# Designing a nanobody against PatD

A lone phenylalanine, set in a helix beside a leucine, is the most distinctive residue of the site considered here. The site is mostly helical and mixes nonpolar side chains with histidines, glutamines and arginines. It belongs to the heterocyst frequency control protein PatD of Spirulina subsalsa, and the sequence used may be a single domain of that protein.

Target sequence: MSSSPYRDGSEQFLKALITLKESIELTDPDFKQVHLHYHQLQTIVQENLSLEKLEAENLAIAPRQQSLLTEIHRTLRLLQTDVLFLQASRQKATFSQRLVLCRQRIDQLQQFCQQFLNSSP

The binder is a nanobody (VHH) of 124 residues.

Starting sequence: QVQLVESGGGSVQAGGSLRLSCAASGSTSSINNMAWFRQAPGKGREGVAVIIGETIYSDAVKGRFTISQDNAKNTLYLQMNSLKPEDTAMYYCAALRVEYYGGSTRGVLTIGYWGQGTQVTVSS

Co-folded model of the target and the binder:
């Protein structure tokens, strides 16, 4: 018996989401660091939280877990766009609006990932 | 170096349609991802639509605008339907660049190049 790679990967993903969230909430975010933290999320998902990877390891994934995985992948792609739009903002008011959107996406990812963990056997 | 030239802007009544084009030239061999941004008077620049393996739209334009790309012509398009006065803005195309960190083969998208913009004005 061994711990599931998606359980360990989910915990890594949750930690990485906190790190990204903190980096965009700095008064003057360093977008080099923001991109590195987003890249960390992509890597964790590809290596631990993809249907392709789980199917290659012959892991049985329940339909609700499959739906949550799909939501995580989709919302992560939306977050990439939100970070891109945040970086492109040139006025404080626009930046603040986009920061709210980024926080909302990160919160959504946290919720989906926690639900995925709670649904695991 | 990449140069981006937008065209197709103009004036239209609410409910009308416009199609924007963005022609890319120069060293375009690694441009796979492109986006449209817009800036209304007195506001900051905001994202409209992006192609990053799939199309993604801002909530303000979802269902009304369609982004598409013709790689053979190095041209990005934005079909804008059901236009509203709040769509009035200078529209910019952007070419995205993939930046790699560490030894990773997967990168993060950043904005590499901007166009000069094309004006869209929607009257009520």
């Amino acid at each position: 018996m061994s711990s599931s790679p998606y359980r360990d990967g989910s915990e890594q993903f949750l930690k990485a989401l906190i790190t990204l969230k903190e980096s965009i909430e700095l008064t003057d975010p360093d977008f080099k660091q923001v991109h590195l933290h987003y890249h960390q999320l992509q890597t964790i998902v590809q290596e631990n939280l993809s249907l392709e990877k789980l199917e290659a390891e012959n892991l049985a994934i329940a339909p609700r877990q499959q739906s949550l995985l799909t939501e995580i992948h989709r919302t992560l792609r939306l977050l990439q766009t939100d970070v891109l739009f945040l970086q492109a903002s040139r006025q404080k008011a626009t930046f603040s609006q986009r920061l709210v959107l980024c926080r909302q996406r990160i919160d959504q990812l946290q919720q989906f990932c926690q639900q995925f963990l709670n649904s695991s056997p | 170096q990449v140069q981006l030239v937008e065209s197709g802007g103009g004036s239209v009544q609410a409910g009308g349609s416009l199609r924007l084009s963005c022609a890319a030239s120069g060293s375009t061999s690694s441009i796979n991802n492109m986006a449209w941004f817009r800036q209304a008077p007195g506001k900051g620049r905001e994202g409209v639509a992006v192609i990053i393996g799939e199309t993604i739209y801002s909530d303000a334009v979802k269902g009304r605008f369609t982004i598409s790309q013709d790689n053979a012509k190095n041209t990005l398009y934005l079909q804008m339907n059901s236009l509203k006065p709040e769509d009035t803005a200078m529209y910019y195309c952007a070419a995205l660049r993939v930046e790699y960190y560490g030894g990773s083969t997967r990168g993060v998208l950043t904005i590499g190049y901007w166009g000069q913009g094309t004006q869209v004005t929607v009257s009520s």

Every structure and effect described here is computed, and none comes from a binding measurement. Numbering runs sequentially along each chain and follows no antibody scheme. Each mutant carries one replacement in the binder and is compared with the reference, the best design up to that point. The first reference is the starting design, for which the calculation finds no reliable placement on the target.

## The CDR2 and CDR3 loops

Ile56Val, in CDR2, leaves predicted binding about the same. The replacement shortens a branched, nonpolar side chain by one carbon. Neither version has a dependable position on PatD, so no contacts can be compared, and the reference keeps isoleucine.

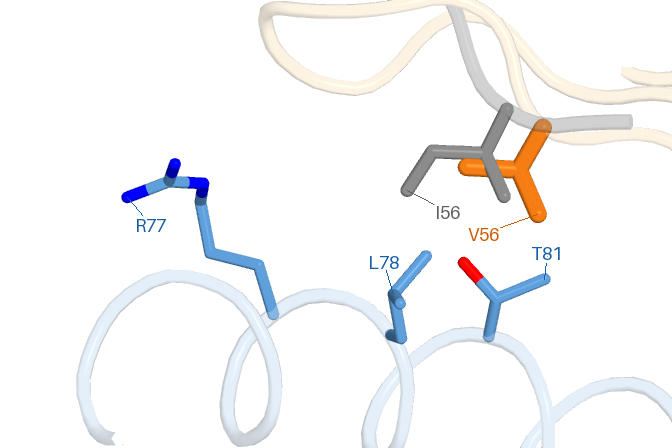
Ile56Val near target Arg77, Leu78 and Thr81, with the old side chain in gray, the new one in orange and the target's residues in blue. These views use one predicted model apiece and draw its polar contacts as dashes; a bond that most other predictions lack is treated as absent in the text.

Gly107Ser, in CDR3, is disfavored by the calculation. Serine adds a small polar side chain and restricts the backbone angles open to glycine. That could matter in a loop, but with both complexes uncertain, contacts offer no explanation.

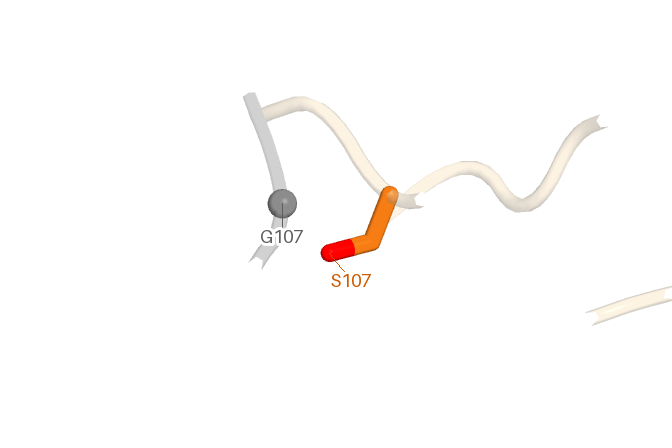
Gly107Ser, with no target residue close enough to be drawn.

With Leu96Phe, near the start of CDR3, predicted binding is weaker. The position stays hydrophobic but takes on a larger, flat ring. The binder's placement remains unresolved, so a poor steric fit is only a possibility.

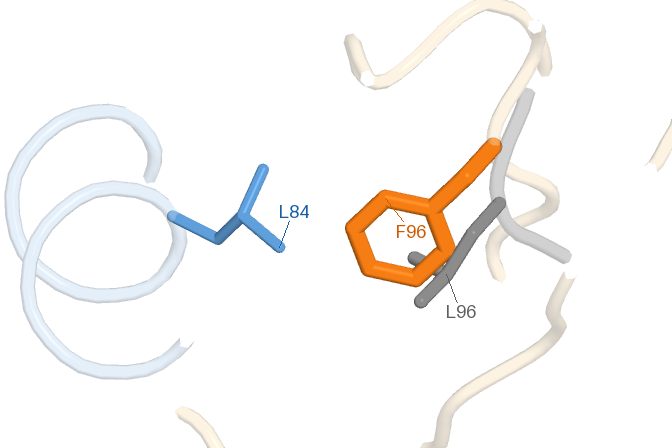
Leu96Phe beside target Leu84.

Gly107Ile underperforms in silico, again without a trustworthy model of the complex. Both a small polar residue and a bulky nonpolar one have now fallen short of glycine. This suggests that the loop needs glycine's flexibility or its lack of a side chain.

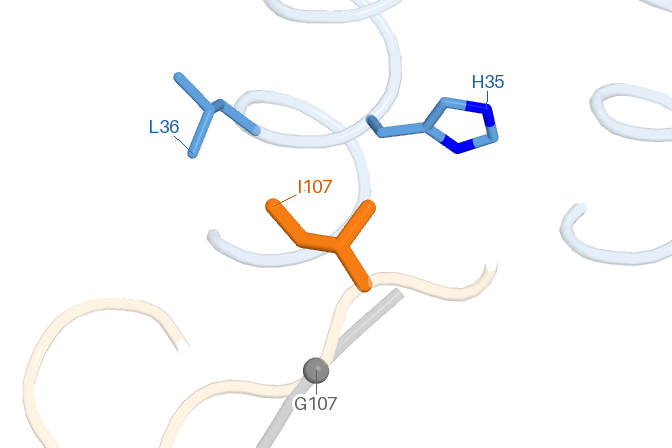
Gly107Ile near target His35 and Leu36.

For Arg106His, also in CDR3, the predicted effect is roughly neutral. A long, positively charged side chain gives way to a shorter, mostly uncharged ring. The binder still has no settled orientation, so this says little about the role of the charge, and arginine stays.

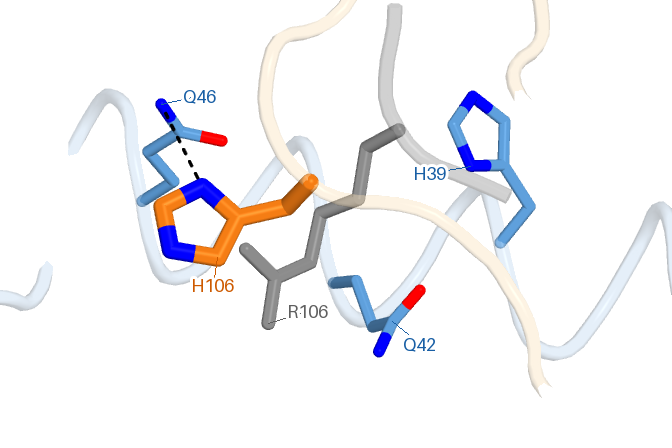
Arg106His near target His39, Gln42 and Gln46.

Val50Asn, in CDR2, is predicted to diminish binding. Asparagine puts an amide, which needs hydrogen-bond partners, in place of a small hydrophobic group. It may lack such partners here, although neither model is firm enough to show this.

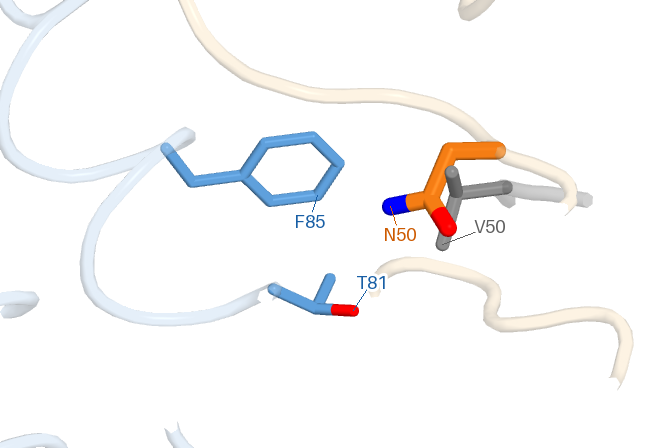
Val50Asn near target Thr81 and Phe85.

Ser58Asp, further along CDR2, is favored by the calculation. With serine the binder has no reliable placement, whereas with aspartate it takes a defined position and forms a salt bridge to target Arg98. Pairing a carboxylate with the positive guanidinium group plausibly helps fix the nanobody's orientation. This mutant becomes the reference, and Asp58 is carried forward.

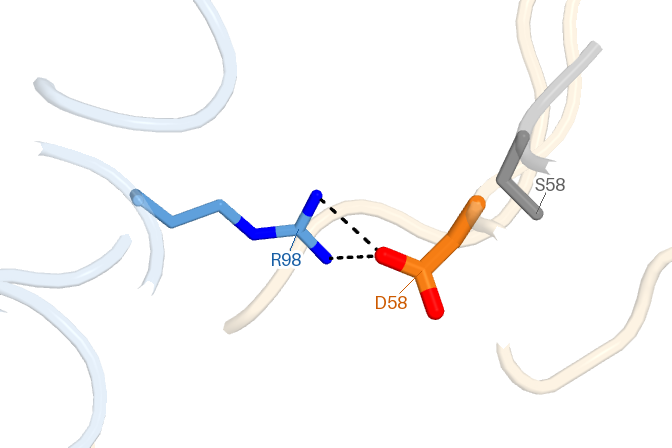
Ser58Asp beside target Arg98.

## Along CDR3

The predicted effect of Gly112Ala, late in CDR3, is negative. Binder Gly112 makes no consistent contact with PatD, yet adding a methyl group leaves the whole complex uncertain. No direct interaction accounts for this, and the glycine may instead help the loop adopt its shape.

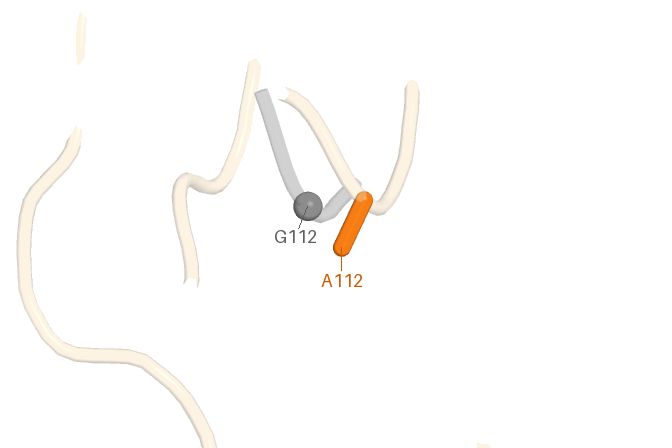
Gly112Ala, with no target residue near enough to appear.

Tyr101His gives weaker predicted binding. In the reference, binder Tyr101 rests against target Leu36, and with histidine the binder loses its defined position. The smaller, more polar ring probably covers the leucine less well.

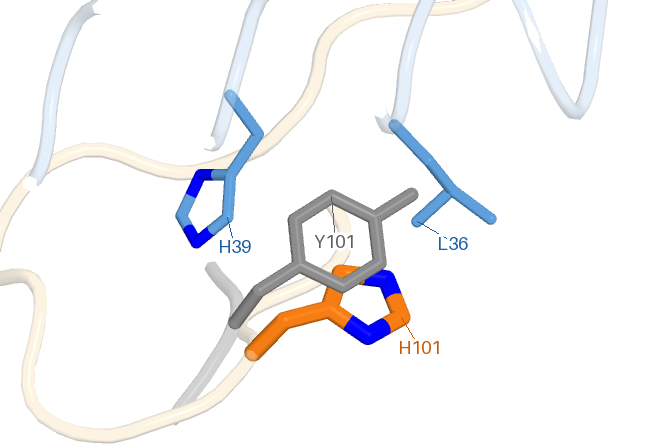
Tyr101His near target Leu36 and His39.

Leu109Val is disfavored by the calculation. Binder Leu109 lies against target Gln80 and Leu84, while the valine mutant cannot be placed with confidence. Valine is also nonpolar, but it is shorter and branches next to the backbone, so it may fail to reach the same surface.

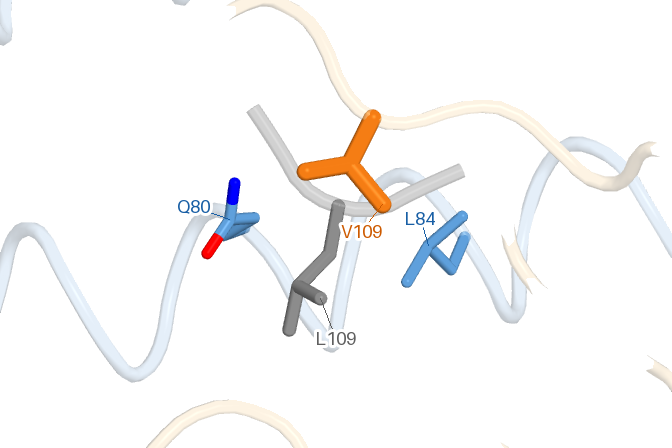
Leu109Val near target Gln80 and Leu84.

## Facing the target's helices

Ile52Ser, in CDR2, is predicted to boost binding by a large margin. The isoleucine only grazes target Arg77 and Thr81, and the serine has no persistent target contact at all. The other changes appear elsewhere. The backbone of binder Leu109 gains a hydrogen bond to target Gln80, and binder Ile111 now settles against target Leu84. Meanwhile, the backbone of binder Lys43 loses its hydrogen bond to target Gln91.

One reading is that removing a bulky side chain lets the nanobody seat itself differently, to the benefit of CDR3. A replacement can therefore matter without making a contact of its own. The new reference carries Ser52 together with Asp58.

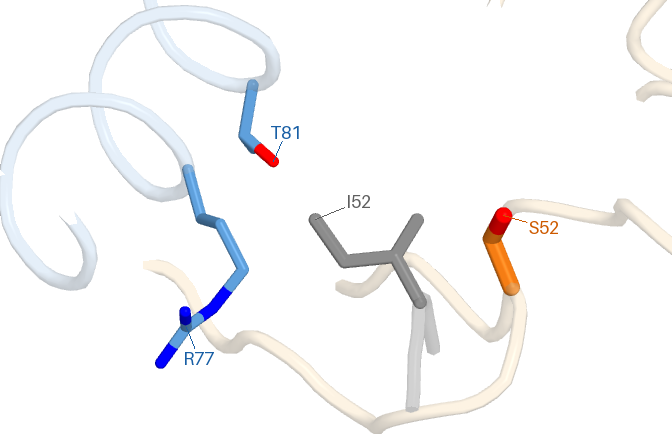
Ile52Ser near target Arg77 and Thr81.

Glu99Ile, in CDR3, outperforms the reference in silico. The glutamate has no steady partner on PatD, whereas isoleucine packs against target His35. A histidine ring can offer a surface for nonpolar contact, and isoleucine also avoids the cost of shielding an unpaired charge from water. These advantages appear to outweigh the loss of a hydrogen bond between binder Ser104 and target His39. Ile99 joins Ser52 and Asp58 in the reference.

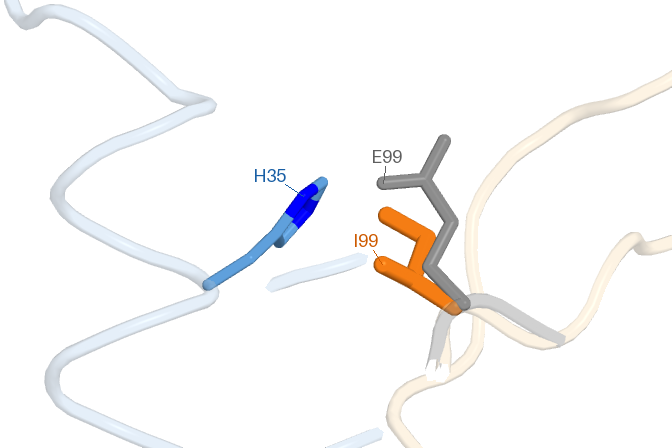
Glu99Ile beside target His35.

## CDR3 against the target's leucines and Gln80

With Leu109Ser, predicted binding is much weaker. In the current reference, binder Leu109 both packs against target Gln80 and hydrogen-bonds to it through the backbone. Serine could in principle keep a backbone bond, yet the complex is no longer well defined. Taken with the valine mutant, this suggests that leucine's length and nonpolar bulk hold this stretch of loop in place.

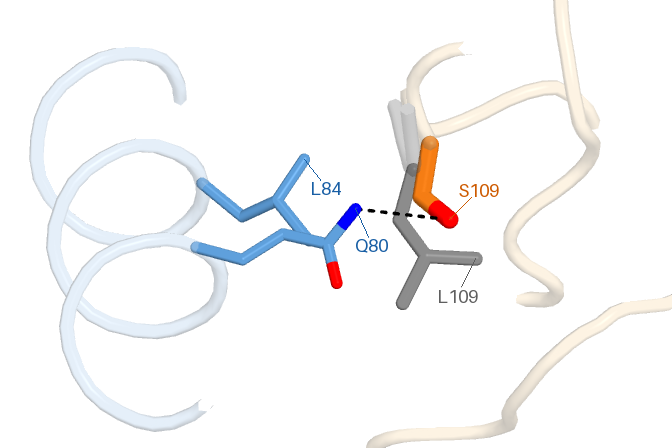
Leu109Ser near target Gln80 and Leu84.

Leu96Phe, now made in the current reference, has a strongly negative predicted effect. Here binder Leu96 sits against target Leu84, and the phenylalanine mutant has no reliable placement. The same replacement has now been disfavored in two backgrounds. A likely reason is that the space suits a leucine and cannot accommodate a rigid ring.

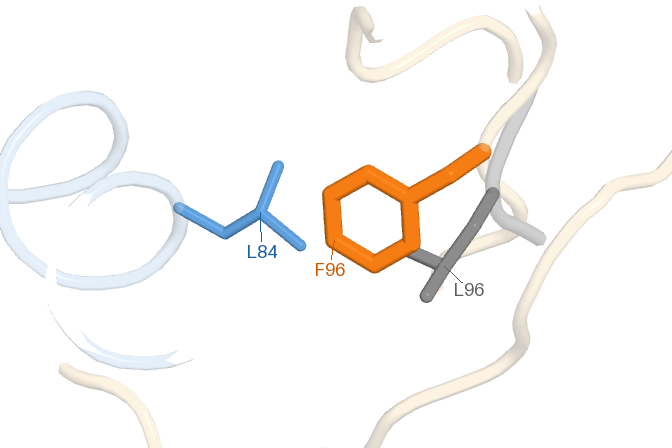
Leu96Phe in the later reference, beside target Leu84.

Tyr101Thr underperforms by a wide margin in silico. Binder Tyr101 packs against target Leu36 and His39 and forms a hydrogen bond to the backbone of Leu36. Threonine still touches Leu36 and makes a hydrogen bond to His39, but the backbone bond and the packing against His39 are gone. A new hydrogen bond thus need not compensate for lost packing. Since histidine is also disfavored, the position seems to need tyrosine's broad ring and far-reaching hydroxyl.

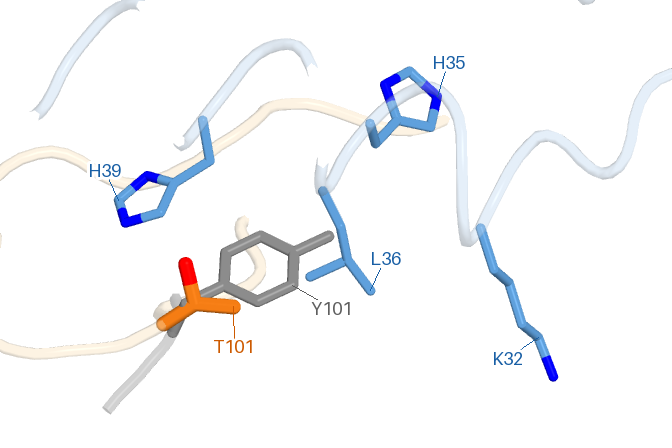
Tyr101Thr near target Lys32, His35, Leu36 and His39.

## The assembled interface

The best design overall combines Ile52Ser, Ser58Asp and Glu99Ile. Its predicted binding is far stronger than that of the starting design, and its interface is modelled with confidence.

Final sequence: QVQLVESGGGSVQAGGSLRLSCAASGSTSSINNMAWFRQAPGKGREGVAVISGETIYDDAVKGRFTISQDNAKNTLYLQMNSLKPEDTAMYYCAALRVIYYGGSTRGVLTIGYWGQGTQVTVSS

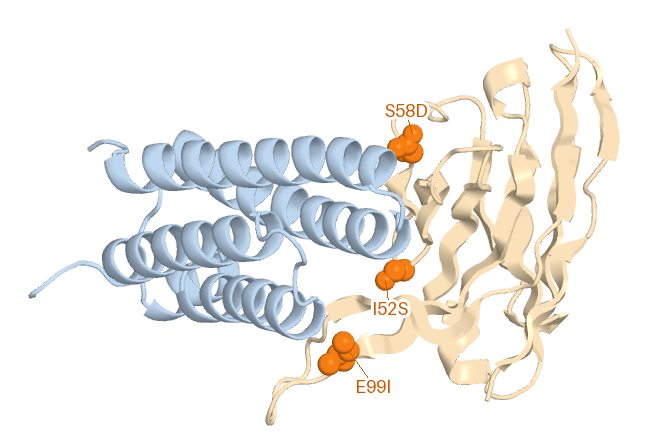
The whole final complex, with the target in pale blue, the binder in pale orange and the side chains that differ from the start as orange spheres.

## What PatD wants from a binder

In CDR2, the predictions favor acidic groups opposite the target's arginines. Binder Asp58 pairs with target Arg98, and binder Glu54, which was never varied, pairs with target Arg77. Nonpolar residues lie between them, with binder Val50 against target Phe85 and binder Ile56 against target Leu78 and Thr81. At position 52, small serine is much preferred to isoleucine.

In CDR3, the predictions favor hydrophobic side chains of the right size. Binder Leu96 and Ile111 cover target Leu84, and binder Leu109 engages target Gln80. On the other helix, binder Ile99 meets target His35, while binder Tyr101 spans target Leu36 and His39. Binder Val108 also lies against target His35, Tyr38 and His39. Hydrogen bonds link the backbone of binder Gly107 to target Gln42, and binder Thr110 to target Gln87.

The framework contributes in the model too, although no mutant tests it. Binder Phe37 contacts target Phe85 and Ala88, and binder Trp114 also rests on Ala88. The backbones of binder Gly44, Arg45 and Gly47 form hydrogen bonds with target Thr94, Ser89 and Arg98, respectively.

The predictions argue against enlarging binder Leu96 to phenylalanine, shrinking Leu109 or Tyr101, and leaving an unpaired glutamate at position 99. They also disfavor asparagine at position 50 and added side chains at Gly107 or Gly112, though the evidence for positions 50 and 107 comes from poorly defined complexes. Overall, the calculation favors a binder that pairs acids with the target's arginines, fits nonpolar side chains closely to its helices and keeps position 52 small.